Fitting a helical minibinder to an acidic, partly hydrophobic site on GspF

A surface that mixes exposed hydrocarbon with charged groups poses a chemical problem: a binder must cover the nonpolar atoms without stripping water from charges it cannot pair. The site considered here, on general secretion pathway protein GspF from Acidiferrobacter, sets methionines and other nonpolar residues among many carboxylates. The binder has 94 residues and meets the site with its first two helices. All structures and binding outcomes described here come from computation, not measurement.

Target sequence: MHTPVNQEEFLDLLDQAIFETRDMLSMIESEGEDFELGENAGVFEVLERMLVALHTEICAGHHAFGGSALAYTDLLARFRSRIPFADVLEMLNTVQKDGFA

Starting binder sequence: SEEERREKRRLVRFALKYFARREQRAREAIARARDPEDRRRKEEEALETVEDGLPRLFEFVDANRDVMSPELGELYRAVASAFVDLYLAVRRRQ

Folding the sequences together gives this model.
């Protein structure tokens, strides 16, 4: 996994995060017996919405890189151990906070 | 609480199945390759899948040791073995 150095690379990594989140949701949905998995499982539904909203804002030119963390920061801090691809989310947040080199 | 631990175990089960699905997709892509060049591309993608997936699997299970059951342990070992077998099979062909 490479550190994004521009918007295009950031969007590529964000696309990866969205794909992984949707893949996890698909697995949860396919089980059928866990219609409501409590707070721990609902995190992926919330995460997906936040990642898609971010993608939309970047593509519309309404997103500023640098200075402030991404909207999912608190969710990630609370649920990191339950997210198999948390390292991708951490990388995106680091780049967002630091801005591009 | 016992309810919270039960919910965490369900999530761990889904995450382990997520890892298994990644390995299975890579294996199936190789099996469906149409020609030697396509097979080589699929094999390179499978190596990347294992190189990304196996460290994440180990870290994830370590972070959730407190809720692992014997059943989850068996699933974890099966998934880890599947990743290793895929990696070795591809490396043997190269």
């Amino acid at each position: 996994m490479h550190t994004p150095v521009n918007q295009e690379e950031f969007l590529d990594l964000l696309d990866q995060a969205i794909f992984e989140t949707r893949d996890m949701l698909s697995m949860i949905e396919s089980e059928g017996e866990d219609f409501e998995l409590g707070e721990n499982a609902g995190v992926f539904e919330v995460l997906e919405r936040m990642l898609v909203a971010l993608h939309t804002e970047i593509c519309a030119g309404h997103h500023a890189f640098g200075g402030s963390a991404l909207a999912y920061t608190d969710l990630l801090a609370r649920f990191r151990s339950r997210i198999p691809f948390a390292d991708v989310l951490e990388m995106l947040n680091t780049v967002q906070k630091d801005g591009f080199a | 609480s016992e309810e919270e631990r039960r919910e965490k175990r369900r999530l761990v089960r889904f995450a382990l199945k997520y890892f298994a699905r990644r390995e299975q997709r890579a294996r199936e892509a190789i099996a469906r390759a149409r020609d030697p060049e396509d097979r080589r591309r699929k094999e390179e993608e499978a190596l990347e899948t294992v190189e990304d997936g196996l460290p994440r699997l180990f870290e994830f299970v370590d972070a959730n040791r407190d809720v692992m059951s014997p059943e989850l342990g068996e699933l974890y070992r099966a998934v880890a073995s599947a990743f290793v077998d895929l990696y070795l099979a591809v490396r043997r062909r190269q």

In the starting model, binder helix 1 lays L11, F14 and Y18 against the target and directs R21, R22 and R25 toward target E20 and D23. Helix 2 adds R56, F60 and N64. Each round compares a variant with the current lead, initially the starting binder, and every replacement is made in the binder.

Round 1 tests R10G/R13F in helix 1. R10 only grazes target E36 and L37, and R13 has no steady partner. Predicted binding is much stronger, and the variant becomes the current lead. F13 rests against target F35, while binder R6 gains a salt bridge to target E36. Aromatic packing and the removal of a bulky side chain beside the target loop may both help, but their contributions cannot be separated.

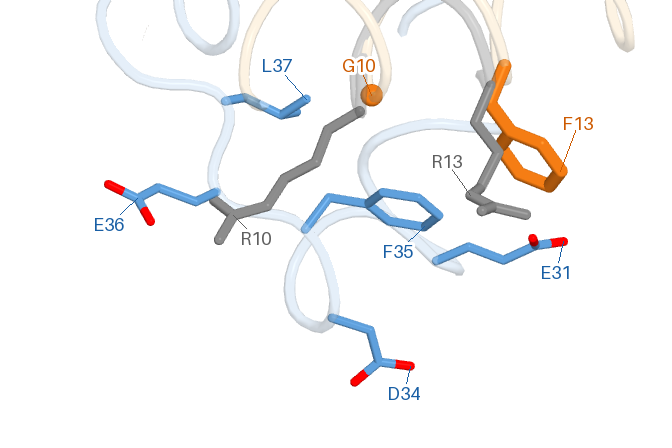
R10G/R13F near target F35, E36 and L37, with old side chains in gray, new ones in orange and target residues in blue. The close-ups each come from a single predicted structure, whose polar contacts are dashed; a bond that most other predictions lack is treated as absent in the text.

Round 2 makes E7L. The glutamate lies against target E36, L37 and G38, close to the like charge of E36. The predicted effect is negative, so E7 stays. Leucine removes the repulsion but no longer touches target G38, suggesting that this loop offers little reward for a purely nonpolar side chain here.

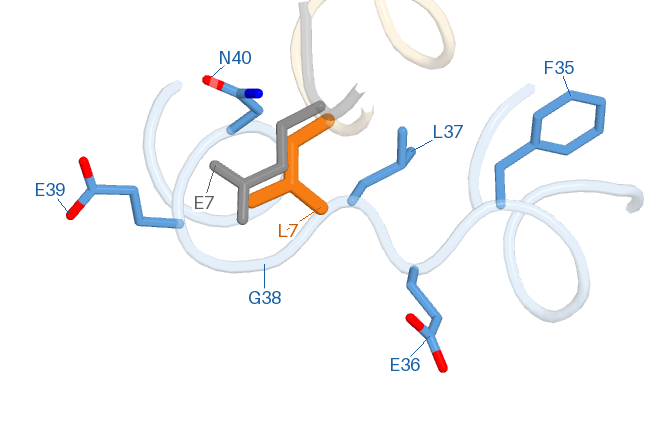
E7L beside target E36, L37 and G38.

In round 3, L11Q replaces a leucine that nestles against target N40, F44 and R82. This is predicted to diminish binding greatly, and the lead is unchanged. The variant has no reliable bound arrangement. Probably the polar amide is costly to dehydrate in a space that suits hydrocarbon.

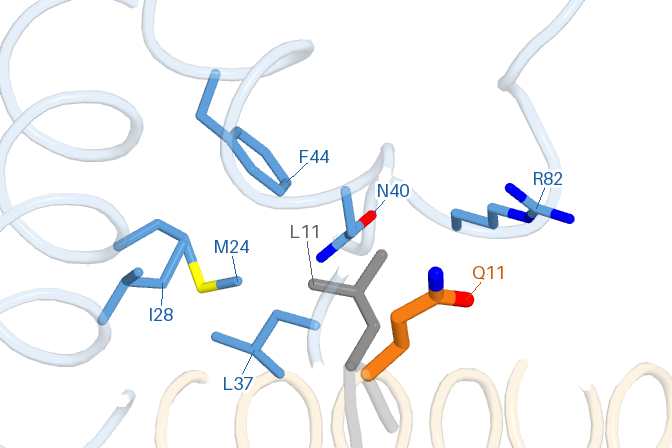
L11Q among target N40, F44 and R82.

Round 4 combines E7Y/R56L. E7 contacts the target loop from E36 to G38, while R56 forms a salt bridge from helix 2 to target D87. Predicted binding is much weaker, and both replacements are dropped. The complex cannot be modelled with confidence, so crowding at the loop and loss of the ion pair are only possible explanations.

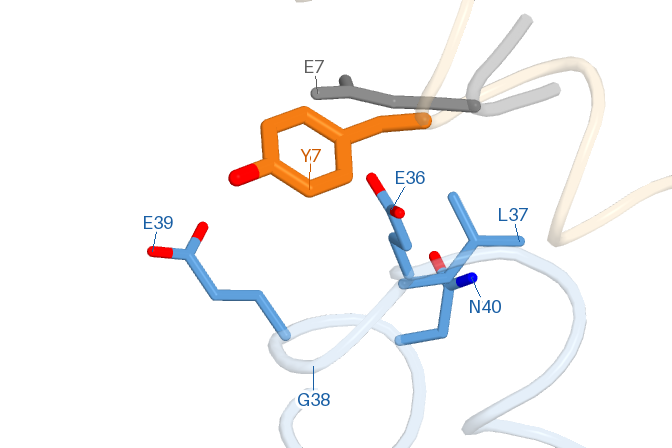
E7Y near target E36, L37, G38 and N40.

Round 5 introduces A15P/R21E. A15 touches target P84, and R21 pairs with target D23, hydrogen bonds to S26 and lies along M27. The predicted effect is strongly negative, and the pair is rejected. No dependable pose emerges. Either change could be responsible, since proline interrupts helical hydrogen bonding and glutamate would face another carboxylate.

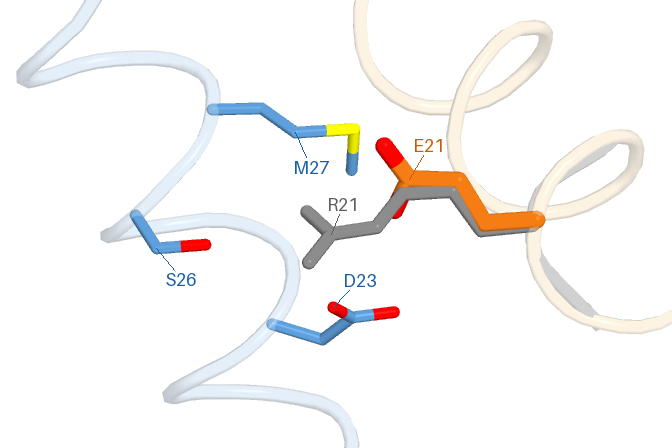
R21E, laid onto the earlier design's pose, with target D23, S26 and M27.

Round 6 examines F14Y/A15V. F14 spans target M27, I28, E31, G32, F35 and L37, and A15 meets target P84. The pair is predicted to boost binding and joins the current lead. Y14 hydrogen bonds to the backbone of target E33, while V15 reaches target M24 as well as P84. The added bond, the fuller packing or both may outweigh the loss of the binder's R6 salt bridge.

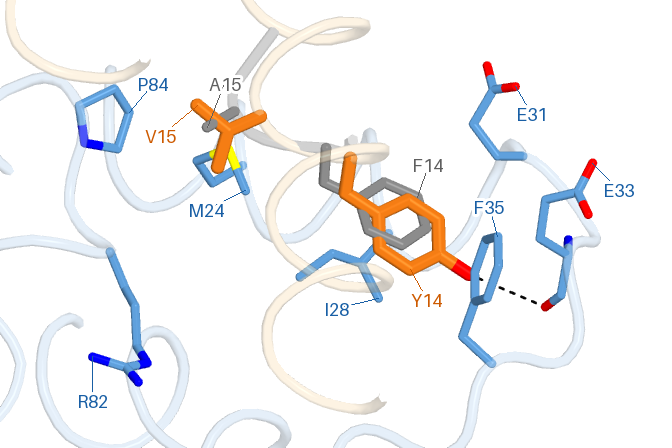
F14Y/A15V with target M24, I28, E33, F35 and P84.

Round 7 tries L11Y/Y14W. In the lead, L11 touches target N40 and R82, and Y14 covers residues from target M27 to L37. Predicted binding is far weaker, so neither is kept. Y11 gains contact with target F44 and a hydrogen bond to the R82 backbone, but W14 gives up target I28, E33 and L37, and neighboring contacts disappear too. The larger rings may together keep helix 1 from seating closely.

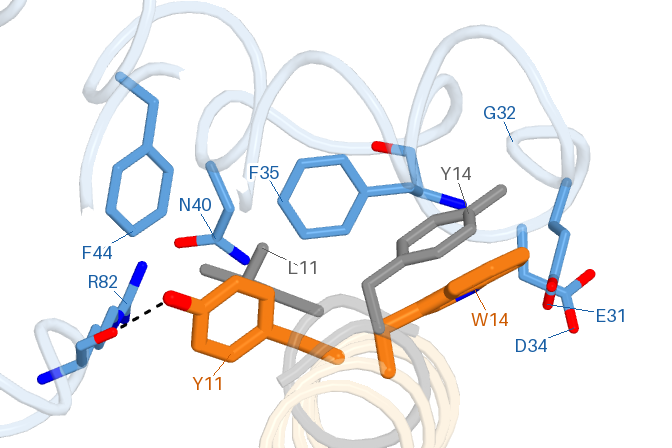
L11Y/Y14W near target E31, F35, N40, F44 and R82.

In round 8, R25D alters a helix 1 arginine that forms a salt bridge with target D23. The predicted effect is large and negative, and R25 is retained. The variant's placement is uncertain, but turning an attraction into a repulsion is the likely cause.

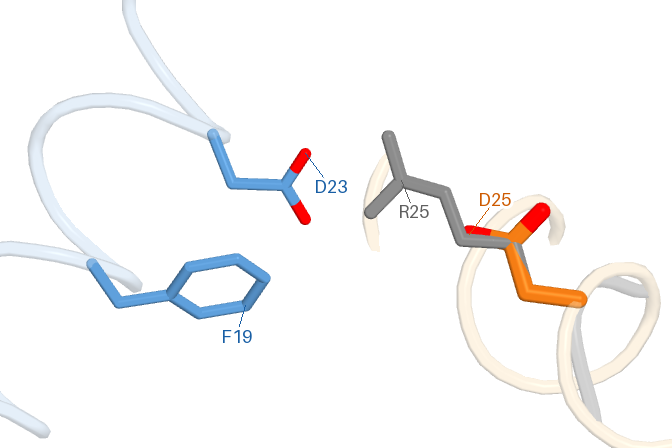
R25D, superimposed on the earlier design's pose, beside target F19 and D23.

Round 9 makes Y18F. The tyrosine ring contacts target D23, M24 and P84, and its hydroxyl bonds to target E20. Predicted binding is stronger, and F18 is carried forward. The ring keeps its packing partners, while new salt bridges join binder R22 to target D23 and binder R56 to target E20. The hydroxyl may have cost more to bury than its hydrogen bond returned, particularly with arginines available to satisfy the same carboxylate.

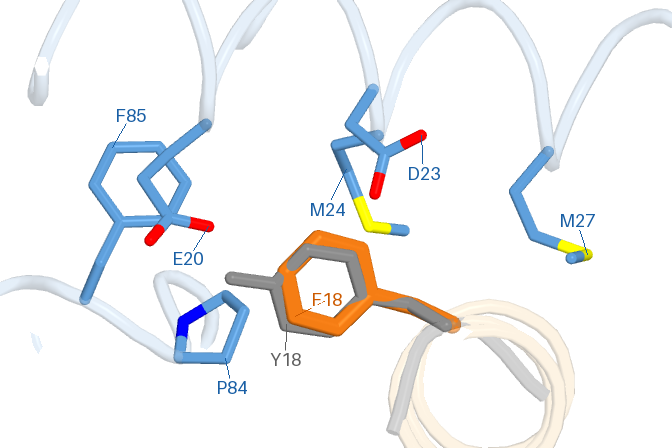
Y18F among target E20, D23, M24 and P84.

Round 10 tests Y14V. At this stage Y14 touches target I28, E31, F35 and L37 and bonds to the E33 backbone. The replacement is predicted to boost binding, giving a new current lead. Valine covers a smaller patch, target M27, I28 and E31, but binder F18 now reaches target M27 and binder R6 again pairs with target E36. A compact side chain seems to let the surrounding helix fit better.

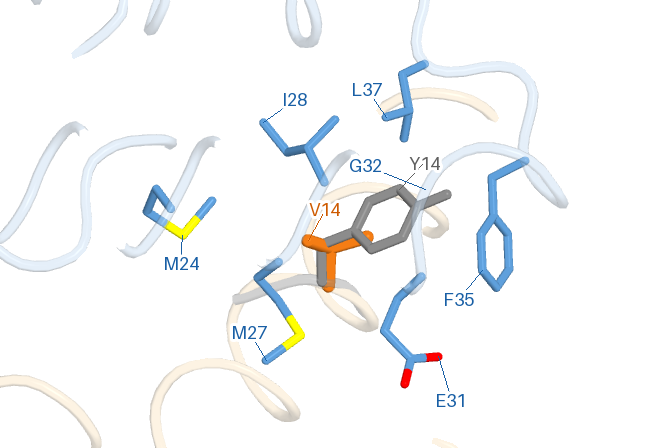
Y14V facing target M27, I28, E31 and F35.

Round 11 introduces F13W where phenylalanine leans on target F35. Predicted binding is essentially unchanged, and the lead keeps F13. Tryptophan meets the same partner, so its extra ring apparently finds little to cover. A new salt bridge between binder E59 and target R80 brings no evident net gain.

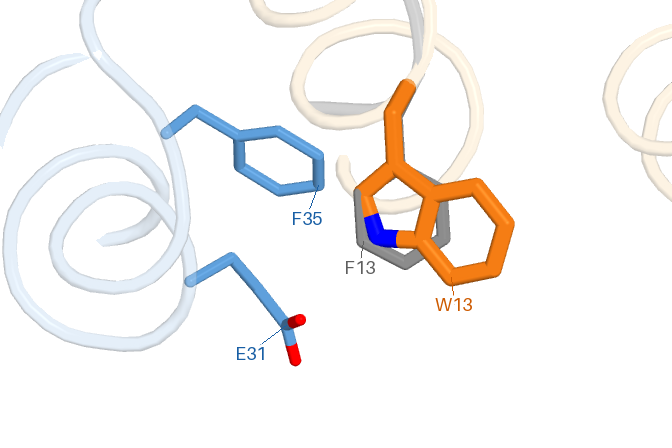
F13W beside target E31 and F35.

Round 12 combines V14A/N64G. V14 sits against target M27, I28 and E31, and N64 hydrogen bonds to the backbone of target S81. The predicted effect is strongly negative, and the lead stands. A14 touches target M27 and F35 but loses I28 and E31, while G64 has no lasting contact. Poorer filling, the missing hydrogen bond and glycine's flexibility in helix 2 could each contribute.

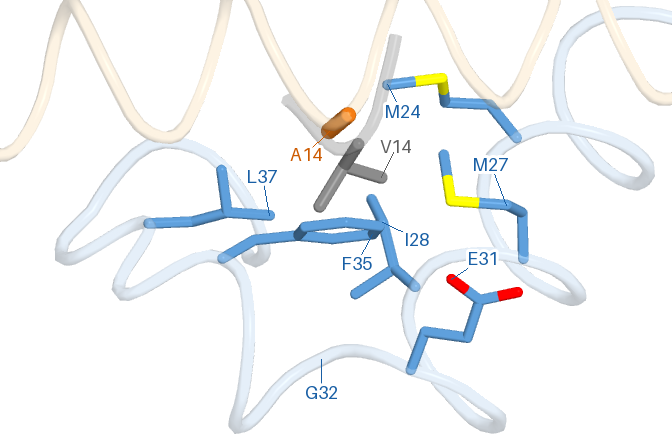
V14A near target M27, I28, E31 and F35.

Round 13 takes R56L alone, changing an arginine that now bridges target E20 and D87. Predicted binding is weaker, so R56 remains. Leucine merely brushes target P84 and D87, which probably cannot repay the lost ion pairs. This replacement may therefore account for part of the result in round 4, although the lead was different then.

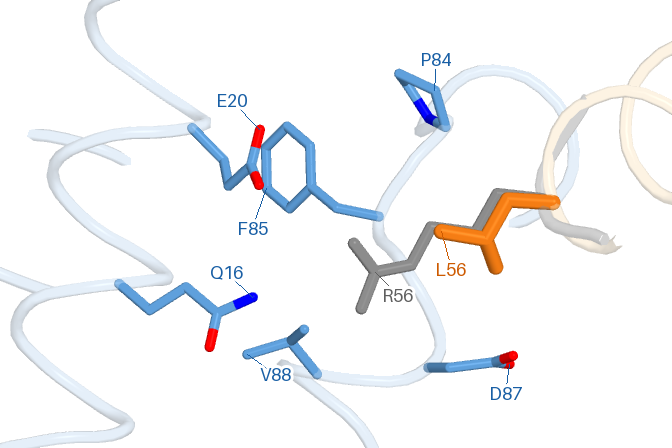
R56L with target E20, P84 and D87.

Round 14 examines R6H/K8W. R6 pairs with target E36, and K8 lies against the similarly charged target R82. The predicted effect is about neutral, and neither is adopted. H6 makes only glancing contact with target E36, while W8 rests on target R82 without repulsion. A loss and a gain may cancel, or both positions may matter little.

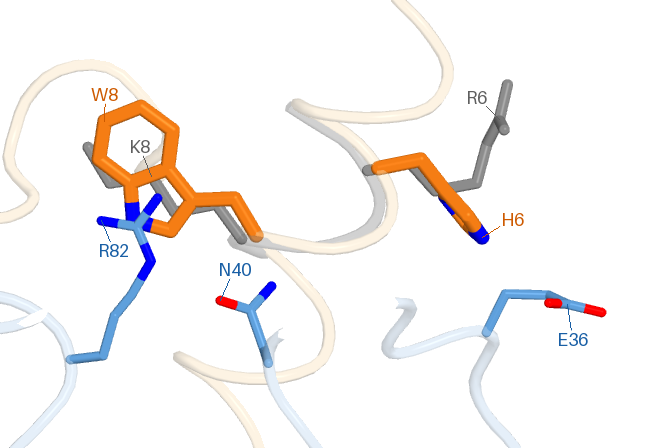
R6H/K8W near target E36, N40 and R82.

Round 15 tries G10F/N64Q. G10 scarcely reaches target F35 and L37, and N64 bonds to the target S81 backbone. The combination is predicted to diminish binding sharply and is set aside. Q64 preserves the hydrogen bond, whereas F10 presses against target E31, G32 and F35, and binder F13 loses its contact with F35. Competition for space at the loop is a plausible cause, though an effect of Q64 is not excluded.

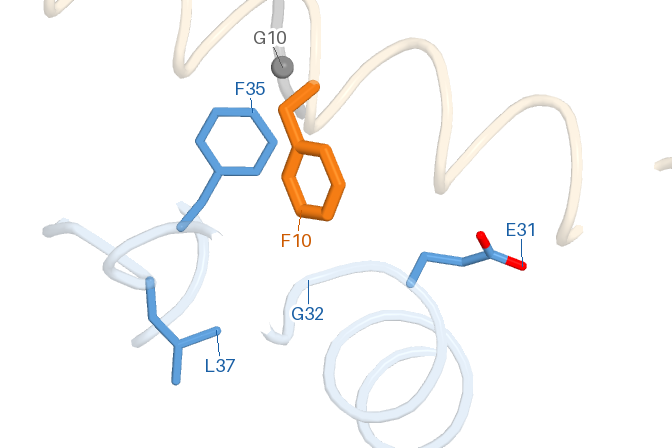
G10F beside target E31, G32, F35 and L37.

Round 16 makes E7S/F19V. E7 lies along target E36, L37 and G38, and binder F19 touches target P84. Predicted binding is weaker, leaving the lead as it was. S7 hydrogen bonds to target N40 and the backbone of E36 and L37, but V19 has no steady partner and the binder's R6 salt bridge is lost. The new bonds may be too little compensation for those losses.

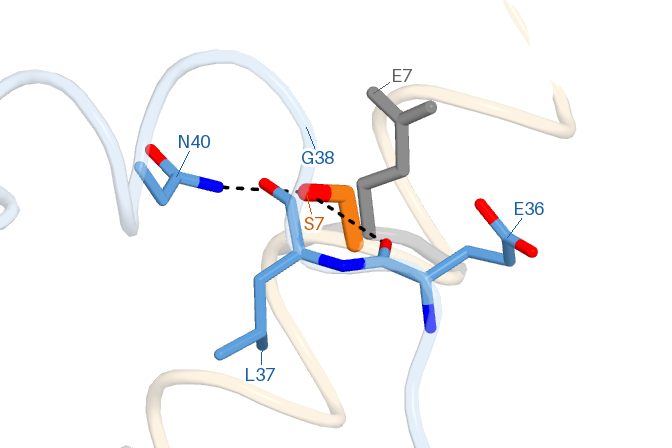
E7S with target E36, L37, G38 and N40.

In round 17, R22P replaces an arginine paired with target E20 and D23. The predicted effect is strongly negative, and R22 stays. No trustworthy complex results. Proline removes the charge and lacks the backbone NH that a helix uses, so it probably harms both the interface and helix 1.

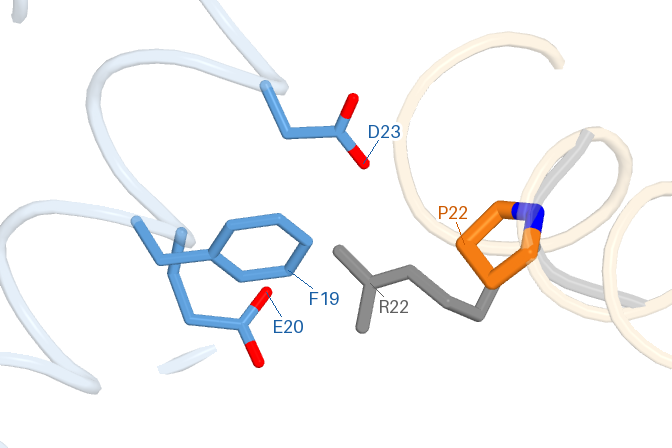
R22P, placed on the earlier design's pose, near target F19, E20 and D23.

Round 18 tests R21W. The arginine engages both the carboxylate and the backbone of target D23, bonds to S26 and touches M27. Predicted binding is much weaker, and the variant is discarded. Tryptophan lies against the same target residues and hydrogen bonds to S30, but forms no salt bridge. Packing appears to be a poor substitute for positive charge here, which is consistent with round 5.

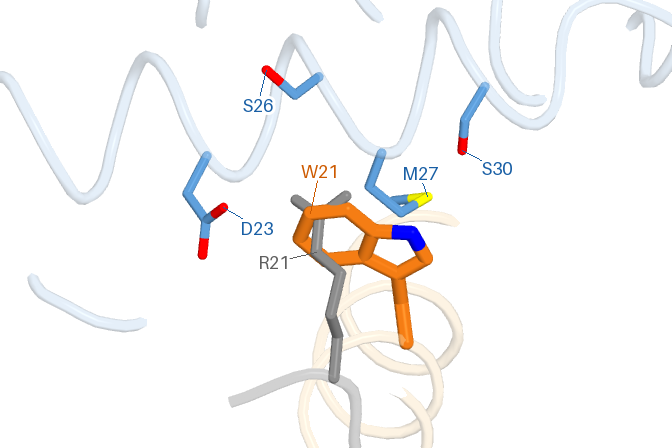
R21W among target D23, S26, M27 and S30.

Round 19 combines F18M/R56M. F18 contacts target D23, M24, M27 and P84, while R56 pairs with target E20 and D87. These replacements are predicted to diminish binding greatly and are not kept. The bound geometry is too uncertain to read. Losing the arginine probably hurts, as in round 13, and exchanging a rigid ring for a flexible chain may add to the cost.

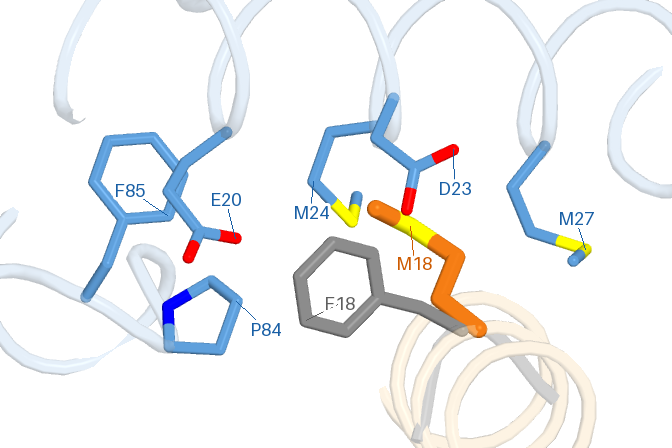
F18M, laid onto the earlier design's pose, with target D23, M24, M27 and P84.

The best design of the series is the lead from round 10. It differs from the start by R10G/R13F/F14V/A15V/Y18F, and its predicted binding is much stronger.

Final binder sequence: SEEERREKRGLVFVVLKFFARREQRAREAIARARDPEDRRRKEEEALETVEDGLPRLFEFVDANRDVMSPELGELYRAVASAFVDLYLAVRRRQ

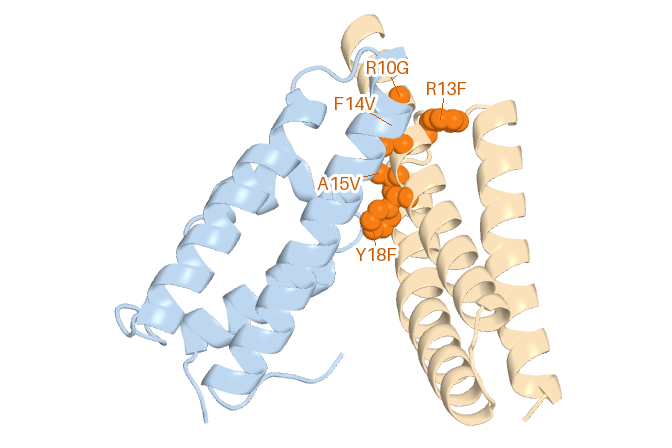
The whole final complex, with the target in pale blue, the binder in pale orange and side chains that differ from the start as orange spheres.

Against this target, the predictions favor a closely fitted nonpolar strip on binder helix 1. Leucine suits position 11, beside target N40 and R82. Valine is preferred to tyrosine at 14, over target M27 and I28, and phenylalanine to tyrosine at 18, between target M24, M27 and P84. Either phenylalanine or tryptophan serves at 13, against target F35. Binder G10, V15 and F19, and the hydrogen bond from N64 to target S81, also belong to the favored pattern, although they are tested only in paired replacements.

Beside that strip, the predictions favor arginines at binder positions 21, 22, 25 and 56 to meet target E20, D23 and D87. They argue against removing or reversing those charges, putting proline in helix 1, and placing glutamine at 11 or leucine at 7. With less certainty, they also discourage large rings at 10 and 11, and side chains as large as tryptophan or as small as alanine at 14.